Biochemist: The target is a C-type lysozyme inhibitor domain-containing protein from Fluviicola: MKKNVLALLSILFLFSCGNNDSVFKKNRNMEFNCENDFKVHFKESTTITNSDSTTTISVSVKSKNLNEEYIMQQVRAASGVKYATKDGKFIFWEHQGEFSFGTEDSTYCLCE

The starting nanobody, numbered sequentially, is: EVQLVESGGGLVQAGGSLRLSCVASGILISDRYLAWYRQPPGNERDWVATIVGSIKYYADSVKGRFTVSRDNAKNTLYLQMNSLEPEDTATYYCWDLSDNIWGQGTLVTVSS

In silico complex, binder last:
Amino acid sequence: MKKNVLALLSILFLFSCGNNDSVFKKNRNMEFNCENDFKVHFKESTTITNSDSTTTISVSVKSKNLNEEYIMQQVRAASGVKYATKDGKFIFWEHQGEFSFGTEDSTYCLCE
Amino acid sequence: EVQLVESGGGLVQAGGSLRLSCVASGILISDRYLAWYRQPPGNERDWVATIVGSIKYYADSVKGRFTVSRDNAKNTLYLQMNSLEPEDTATYYCWDLSDNIWGQGTLVTVSS
């Protein structure tokens, strides 16, 4: 499996001087070509409105048998950075410079 | 030596209420991803509810009837179950996704 990691960091700044319309948006995008022909797109979108902050994380996974978008949340992990769906079924996990996608009990692919 | 110990299960009539407890030791439950799962007799485990930080998620089948909560001072996760139905009969487990630790389960039987 060829390991290709394309990390595209995109930051879109929209400034509005004044009142309730102040919106600041920050996006972090990462694209991975992973083992077993998996392709993974990680997207973190943060919107800041008058010092309130909202972050949405989506992980889009495409393979021969899977084409899904998962809404995830960063969760506490003993090591690395772990993202999980609301039911905990699917995990996207950065550990020691590698990313993986799968379940808590089974890794489907490694990405780097 | 991290442990999660559920209690509060029992026999209850349909329409009744029950509160389950999950006491943690060896970890502090604050800011952790904690969930309730249930396993009906002869079936796979089903997700019930998740609490992470201040955010709570519920399976559609229990929304409006069940409430997940946490008492950090007692290091205890709770599941308040109201308007119980026979299909709620299951062994209920608490789960700490952060360390992948399951409790032993507590049986809830709802009679009609």

Structural biologist: Every structure and binding outcome here is computed, with no affinity measurements behind it.

Biochemist: Should the binder substitution Y33→F be avoided?

Structural biologist: No, it boosts predicted binding and becomes the current lead. In CDR1, Y33 hydrogen-bonds to the backbone of the target's T85, K86 and G88. Phenylalanine loses those bonds, stays against V75 and G88, and adds packing on K86 and D87. Ring contact with this loop seems worth more than the hydroxyl.

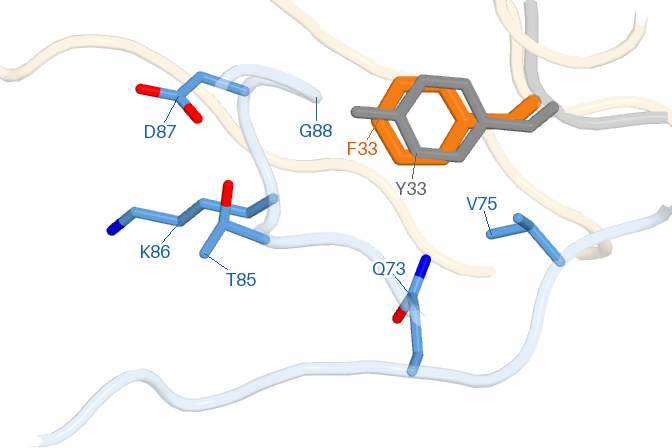
Y33→F near target V75 and T85 through G88, with old side chains gray, new ones orange and target residues blue. The close-ups each come from a single predicted structure, whose polar contacts are dashed; the text counts only contacts that most of the models share.

Biochemist: If T50→R + V52→H + L97→Q were adopted, would they be worth keeping?

Structural biologist: No, predicted binding declines sharply, with no reliable pose. In CDR2, T50 bonds to the target's K86 backbone and V52 grazes Q73, while L97 in CDR3 rests on I91 and E104. Crowding or lost hydrophobic contact could be responsible, but the three effects are inseparable.

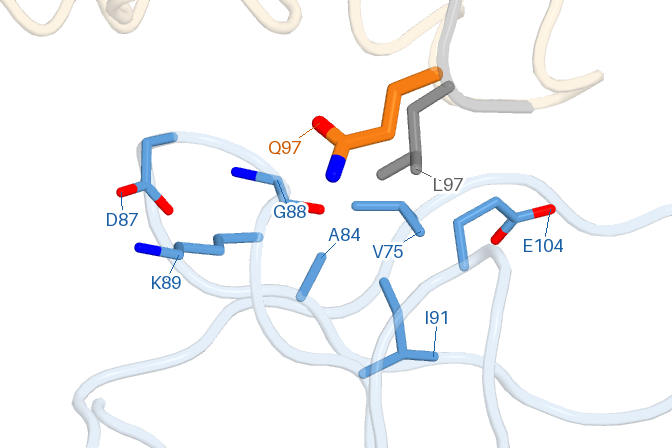
L97→Q overlaid on the earlier pose, near target V75, A84, I91 and E104.

Biochemist: How does binding shift, if at all, with T50→M + L97→R?

Structural biologist: It shifts far downward in the model, and the docking is uncertain. Methionine cannot offer threonine's hydroxyl to the target's K86 backbone, and arginine brings a charge toward hydrophobic I91. Either could hurt.

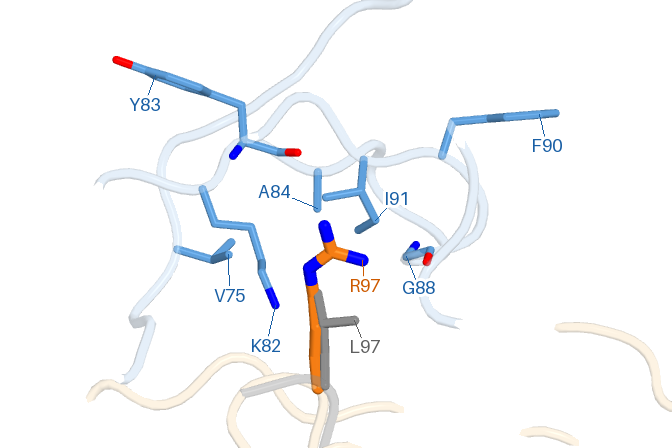
L97→R superimposed on the earlier pose, near target V75, K82, A84 and I91.

Biochemist: Should I55→K be avoided?

Structural biologist: In this lead, yes: predicted binding drops steeply and no dependable pose emerges. I55 in CDR2 only brushes the target's Q73, so its contacts don't explain such a loss.

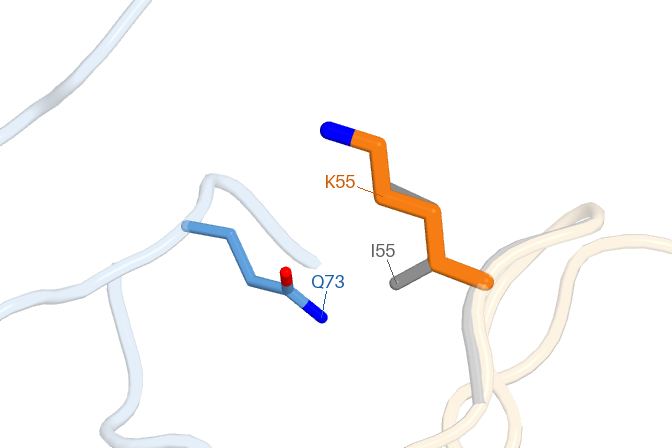
I55→K overlaid on the earlier pose, beside target Q73.

Biochemist: Would R32→I + L97→H + S98→D be worth keeping?

Structural biologist: No, modelled binding falls heavily, without a trustworthy pose. Replacing R32 in CDR1 removes a positive charge near the target's R76, which looks helpful. But S98 in CDR3, which bonds to R76's backbone, changes too, and L97 becomes more polar. Any benefit could be masked.

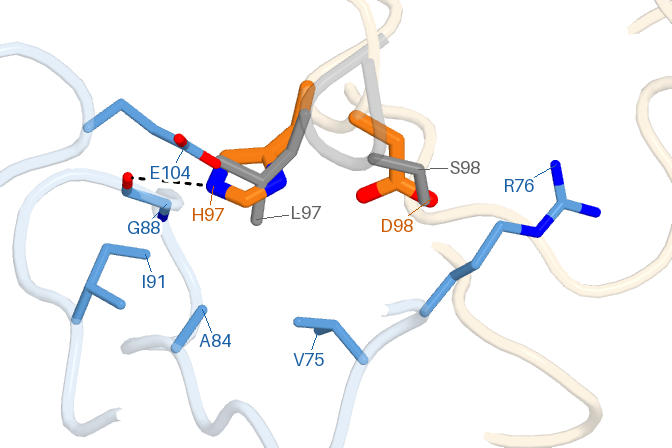
L97→H and S98→D near target V75, R76, I91 and E104.

Biochemist: Which way does binding move with D31→E + R32→Y + S98→L?

Structural biologist: Sharply downward, by prediction, with the binder's placement unresolved. All three positions face the target's R76. Glutamate keeps the charge behind D31's salt bridge but lengthens its reach, tyrosine adds a bulky ring, and leucine removes serine's hydroxyl. No single cause stands out.

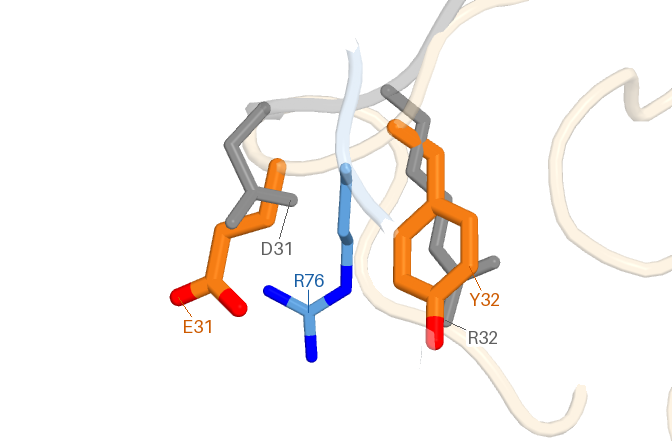
D31→E and R32→Y overlaid on the earlier pose, around target R76.

Biochemist: Should we avoid V52→A + L97→S?

Structural biologist: Yes, computed binding drops a long way, with no convincing pose. Both side chains shrink. V52 has little contact with the target's Q73 to lose, so I suspect the loss of leucine against I91, though the pair doesn't isolate it.

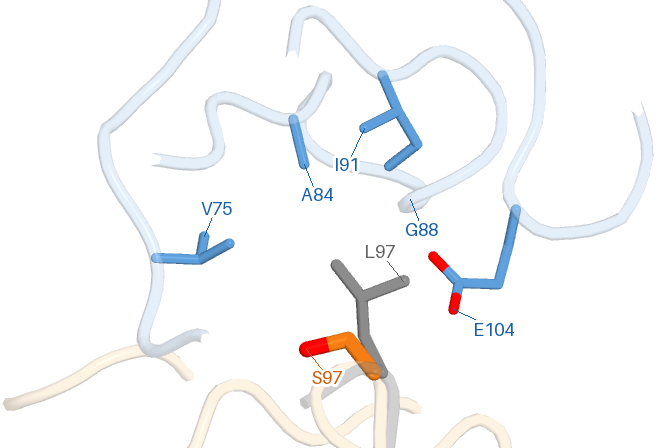
L97→S placed on the earlier pose, near target V75, A84, I91 and E104.

Biochemist: If F33→H + Y57→T + N100→V were adopted, would they earn their place?

Structural biologist: No, predicted binding declines greatly and the pose is unreliable. Histidine makes the ring against the target's V75 smaller and more polar. Threonine removes the CDR2 ring lying on Q73 and K86. In CDR3, N100 touches E104 and bonds to D105, a bond valine's side chain cannot make. Any of these might matter.

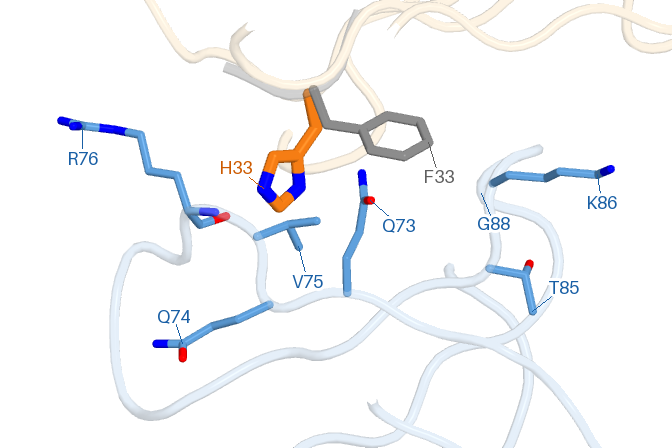
F33→H overlaid on the earlier pose, near target V75, T85, K86 and G88.

Biochemist: Can you tell me how binding shifts with Y57→L + L97→Y + N100→H?

Structural biologist: The model shifts it far downward and settles on no clear pose. Leucine cannot reproduce Y57's hydrogen bond to the target's Q73, tyrosine may crowd I91, and histidine may disturb the bond to D105. These remain guesses.

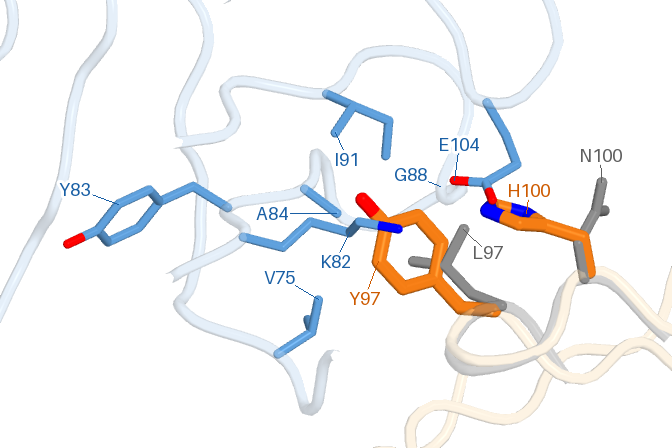
L97→Y and N100→H superimposed on the earlier pose, near target V75, I91 and E104.

Biochemist: Should S30→G + F33→Y be avoided?

Structural biologist: Yes, predicted binding drops. Position 30 in CDR1 makes no lasting target contact either way. Tyrosine restores the backbone bonds to the target's T85, K86 and G88, and L97 regains G88, but ring packing on K86 and D87 goes. That fits the earlier preference for phenylalanine, although glycine may contribute.

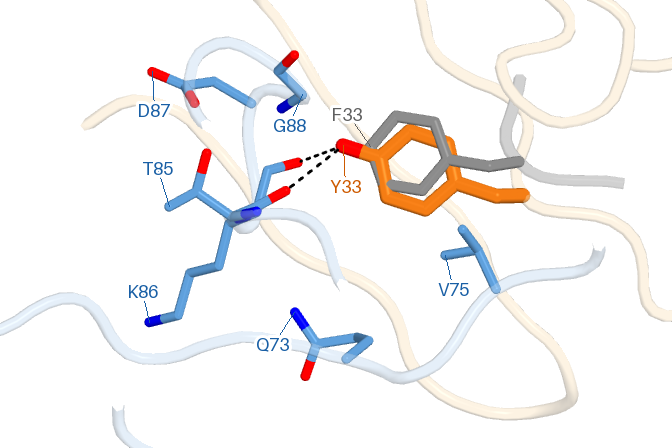
F33→Y beside target V75, T85, K86, D87 and G88.

Biochemist: Is V52→S + Y57→L worth adopting?

Structural biologist: No, expected binding declines severely, with no secure pose. Both positions meet the target's Q73, V52 faintly and Y57 through packing and a hydrogen bond. Losing the broad ring, which also covers K86, is a plausible cause, but serine is not cleared.

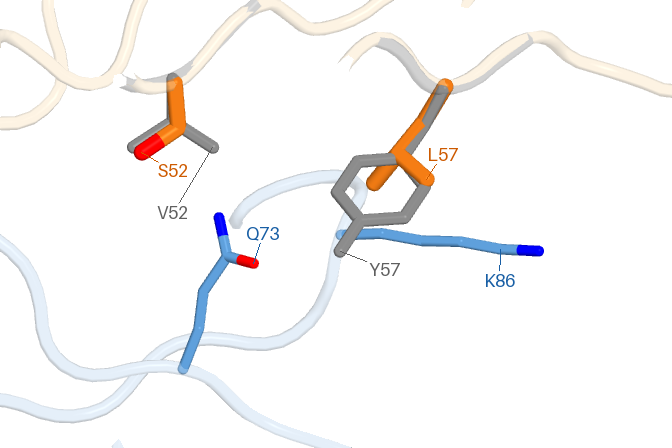
Y57→L and V52→S overlaid on the earlier pose, near target Q73 and K86.

Biochemist: What happens to binding with F33→L?

Structural biologist: It shifts far downward in the prediction, and the pose becomes doubtful. This substitution stands alone, so hydrophobicity by itself is apparently insufficient at 33. A flat ring probably fits against the target's V75 and K86–G88 loop in a way branched leucine cannot.

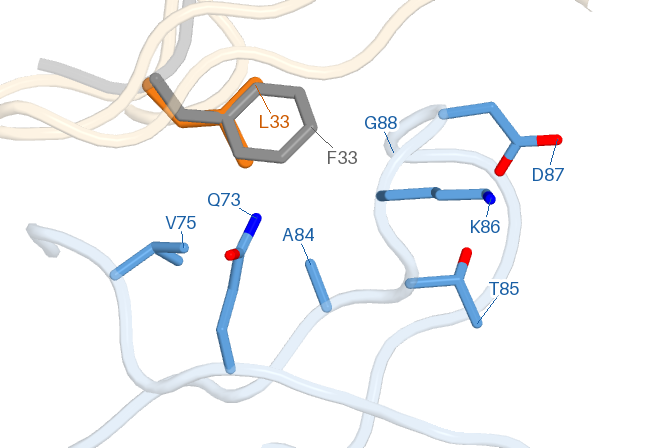
F33→L near target V75, A84, K86, D87 and G88.

Biochemist: Should I steer clear of R32→Y + S98→D + N100→D?

Structural biologist: Yes, modelled binding plunges, leaving no credible pose. Aspartate at 100 would put negative charge by the target's E104 and D105, where neutral asparagine donates a hydrogen bond. Repulsion is plausible, but the two changes beside R76 could also be responsible.

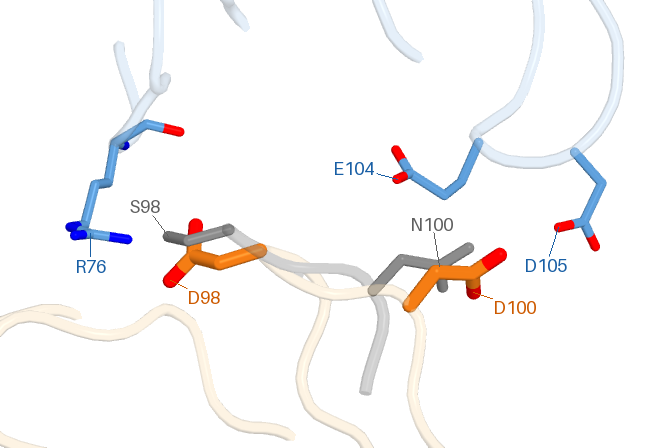
N100→D and S98→D near target R76, E104 and D105.

Biochemist: Would D31→Q + R32→K + S98→A be worth keeping?

Structural biologist: No, predicted binding falls drastically, and the arrangement is uncertain. Glutamine cannot form D31's salt bridge with the target's R76, lysine preserves the nearby like charge, and alanine lacks a hydroxyl for R76's backbone. Together they probably weaken the hold there.

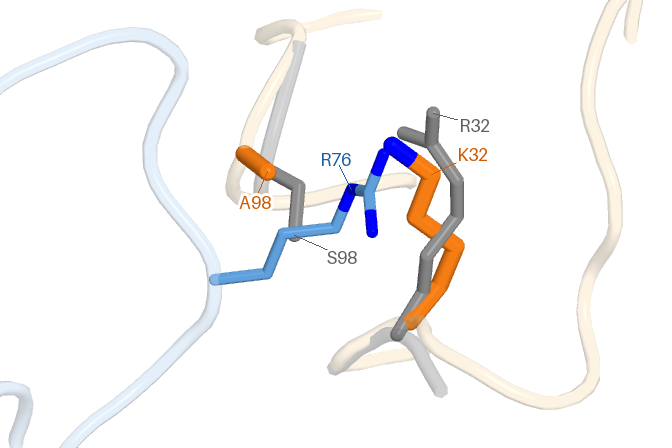
S98→A and R32→K overlaid on the earlier pose, beside target R76.

Biochemist: How does binding respond to V52→L + S98→N?

Structural biologist: Predicted binding shifts upward, and both substitutions join F33 in the current lead. The longer leucine packs against the target's Q73, which valine only skims, while asparagine preserves the hydrogen bond to R76's backbone. Fuller packing may explain the gain, but neither substitution appears alone.

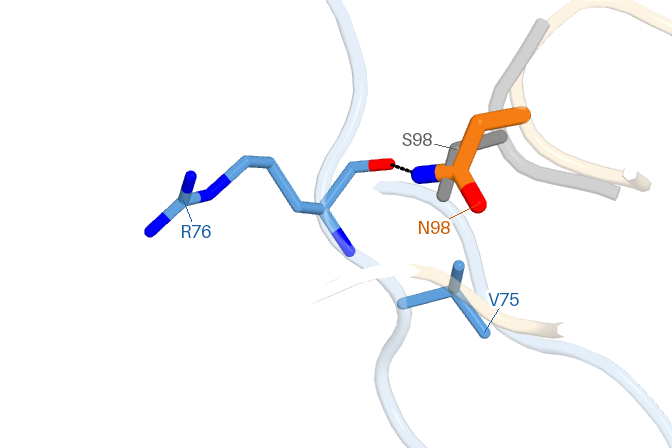
S98→N beside target V75 and R76.

Biochemist: Should I55→K + K56→L + Y57→W be avoided?

Structural biologist: No, they boost predicted binding greatly, and all three carry forward. K55 hydrogen-bonds to the target's Q73, where isoleucine makes no steady contact. W57 gives up tyrosine's bond to Q73 but keeps a ring against Q73 and K86. Position 56 has no stable contact before or after. Elsewhere, L97 gains packing on K82 and A84 and a backbone bond to K82.

Since I55→K alone fares so badly in an earlier lead, its effect apparently depends on context. Lysine may take over the bond to Q73 while tryptophan supplies a broader surface, but the credit belongs to the set.

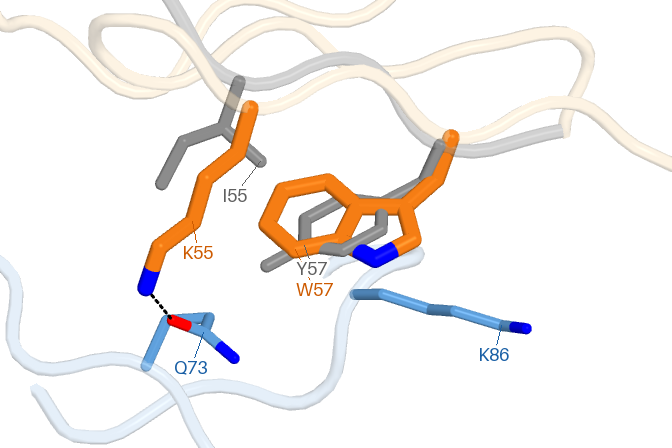
Y57→W and I55→K near target Q73 and K86.

Biochemist: Which design is best overall?

Structural biologist: This one, carrying Y33→F + V52→L + I55→K + K56→L + Y57→W + S98→N. It has a confidently modelled interface and far better predicted binding than the start: EVQLVESGGGLVQAGGSLRLSCVASGILISDRFLAWYRQPPGNERDWVATILGSKLWYADSVKGRFTVSRDNAKNTLYLQMNSLEPEDTATYYCWDLNDNIWGQGTLVTVSS

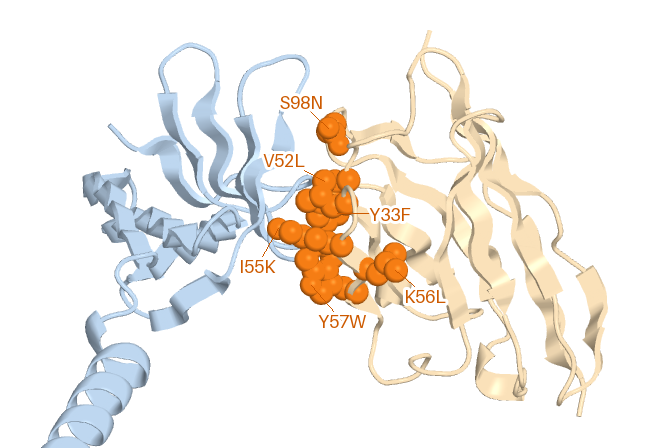
The final complex, with the target pale blue, the binder pale orange and side chains that differ from the start as orange spheres.

Biochemist: What does this target want from a binder?

Structural biologist: The predictions favor aromatic packing around the target's K86–G88 loop. Binder position 33 does best with phenylalanine, ahead of tyrosine and well ahead of leucine. Framework W47 and CDR3's W95 also lie against that loop, while Y37 and T50 bond to its backbone. The target's Q73 strand is best served by L52, K55 and W57 together, combining hydrophobic contact with a hydrogen-bond donor.

In CDR3, the models favor leucine at 97, against the target's V75, K82, A84, G88 and I91. Neutral polar side chains suit 98 and 100, bonding to R76's backbone and E104, while D99 bonds to A78's backbone. The starting salt bridge from D31 to R76 is absent from the final interface, so it may be dispensable.

The predictions discourage polar or aromatic replacements for L97, losing the ring at 57, long side chains at 50 and aspartate at 98 or 100, though all of those warnings come from combined substitutions. They also discourage lysine at 55 without its accompanying changes.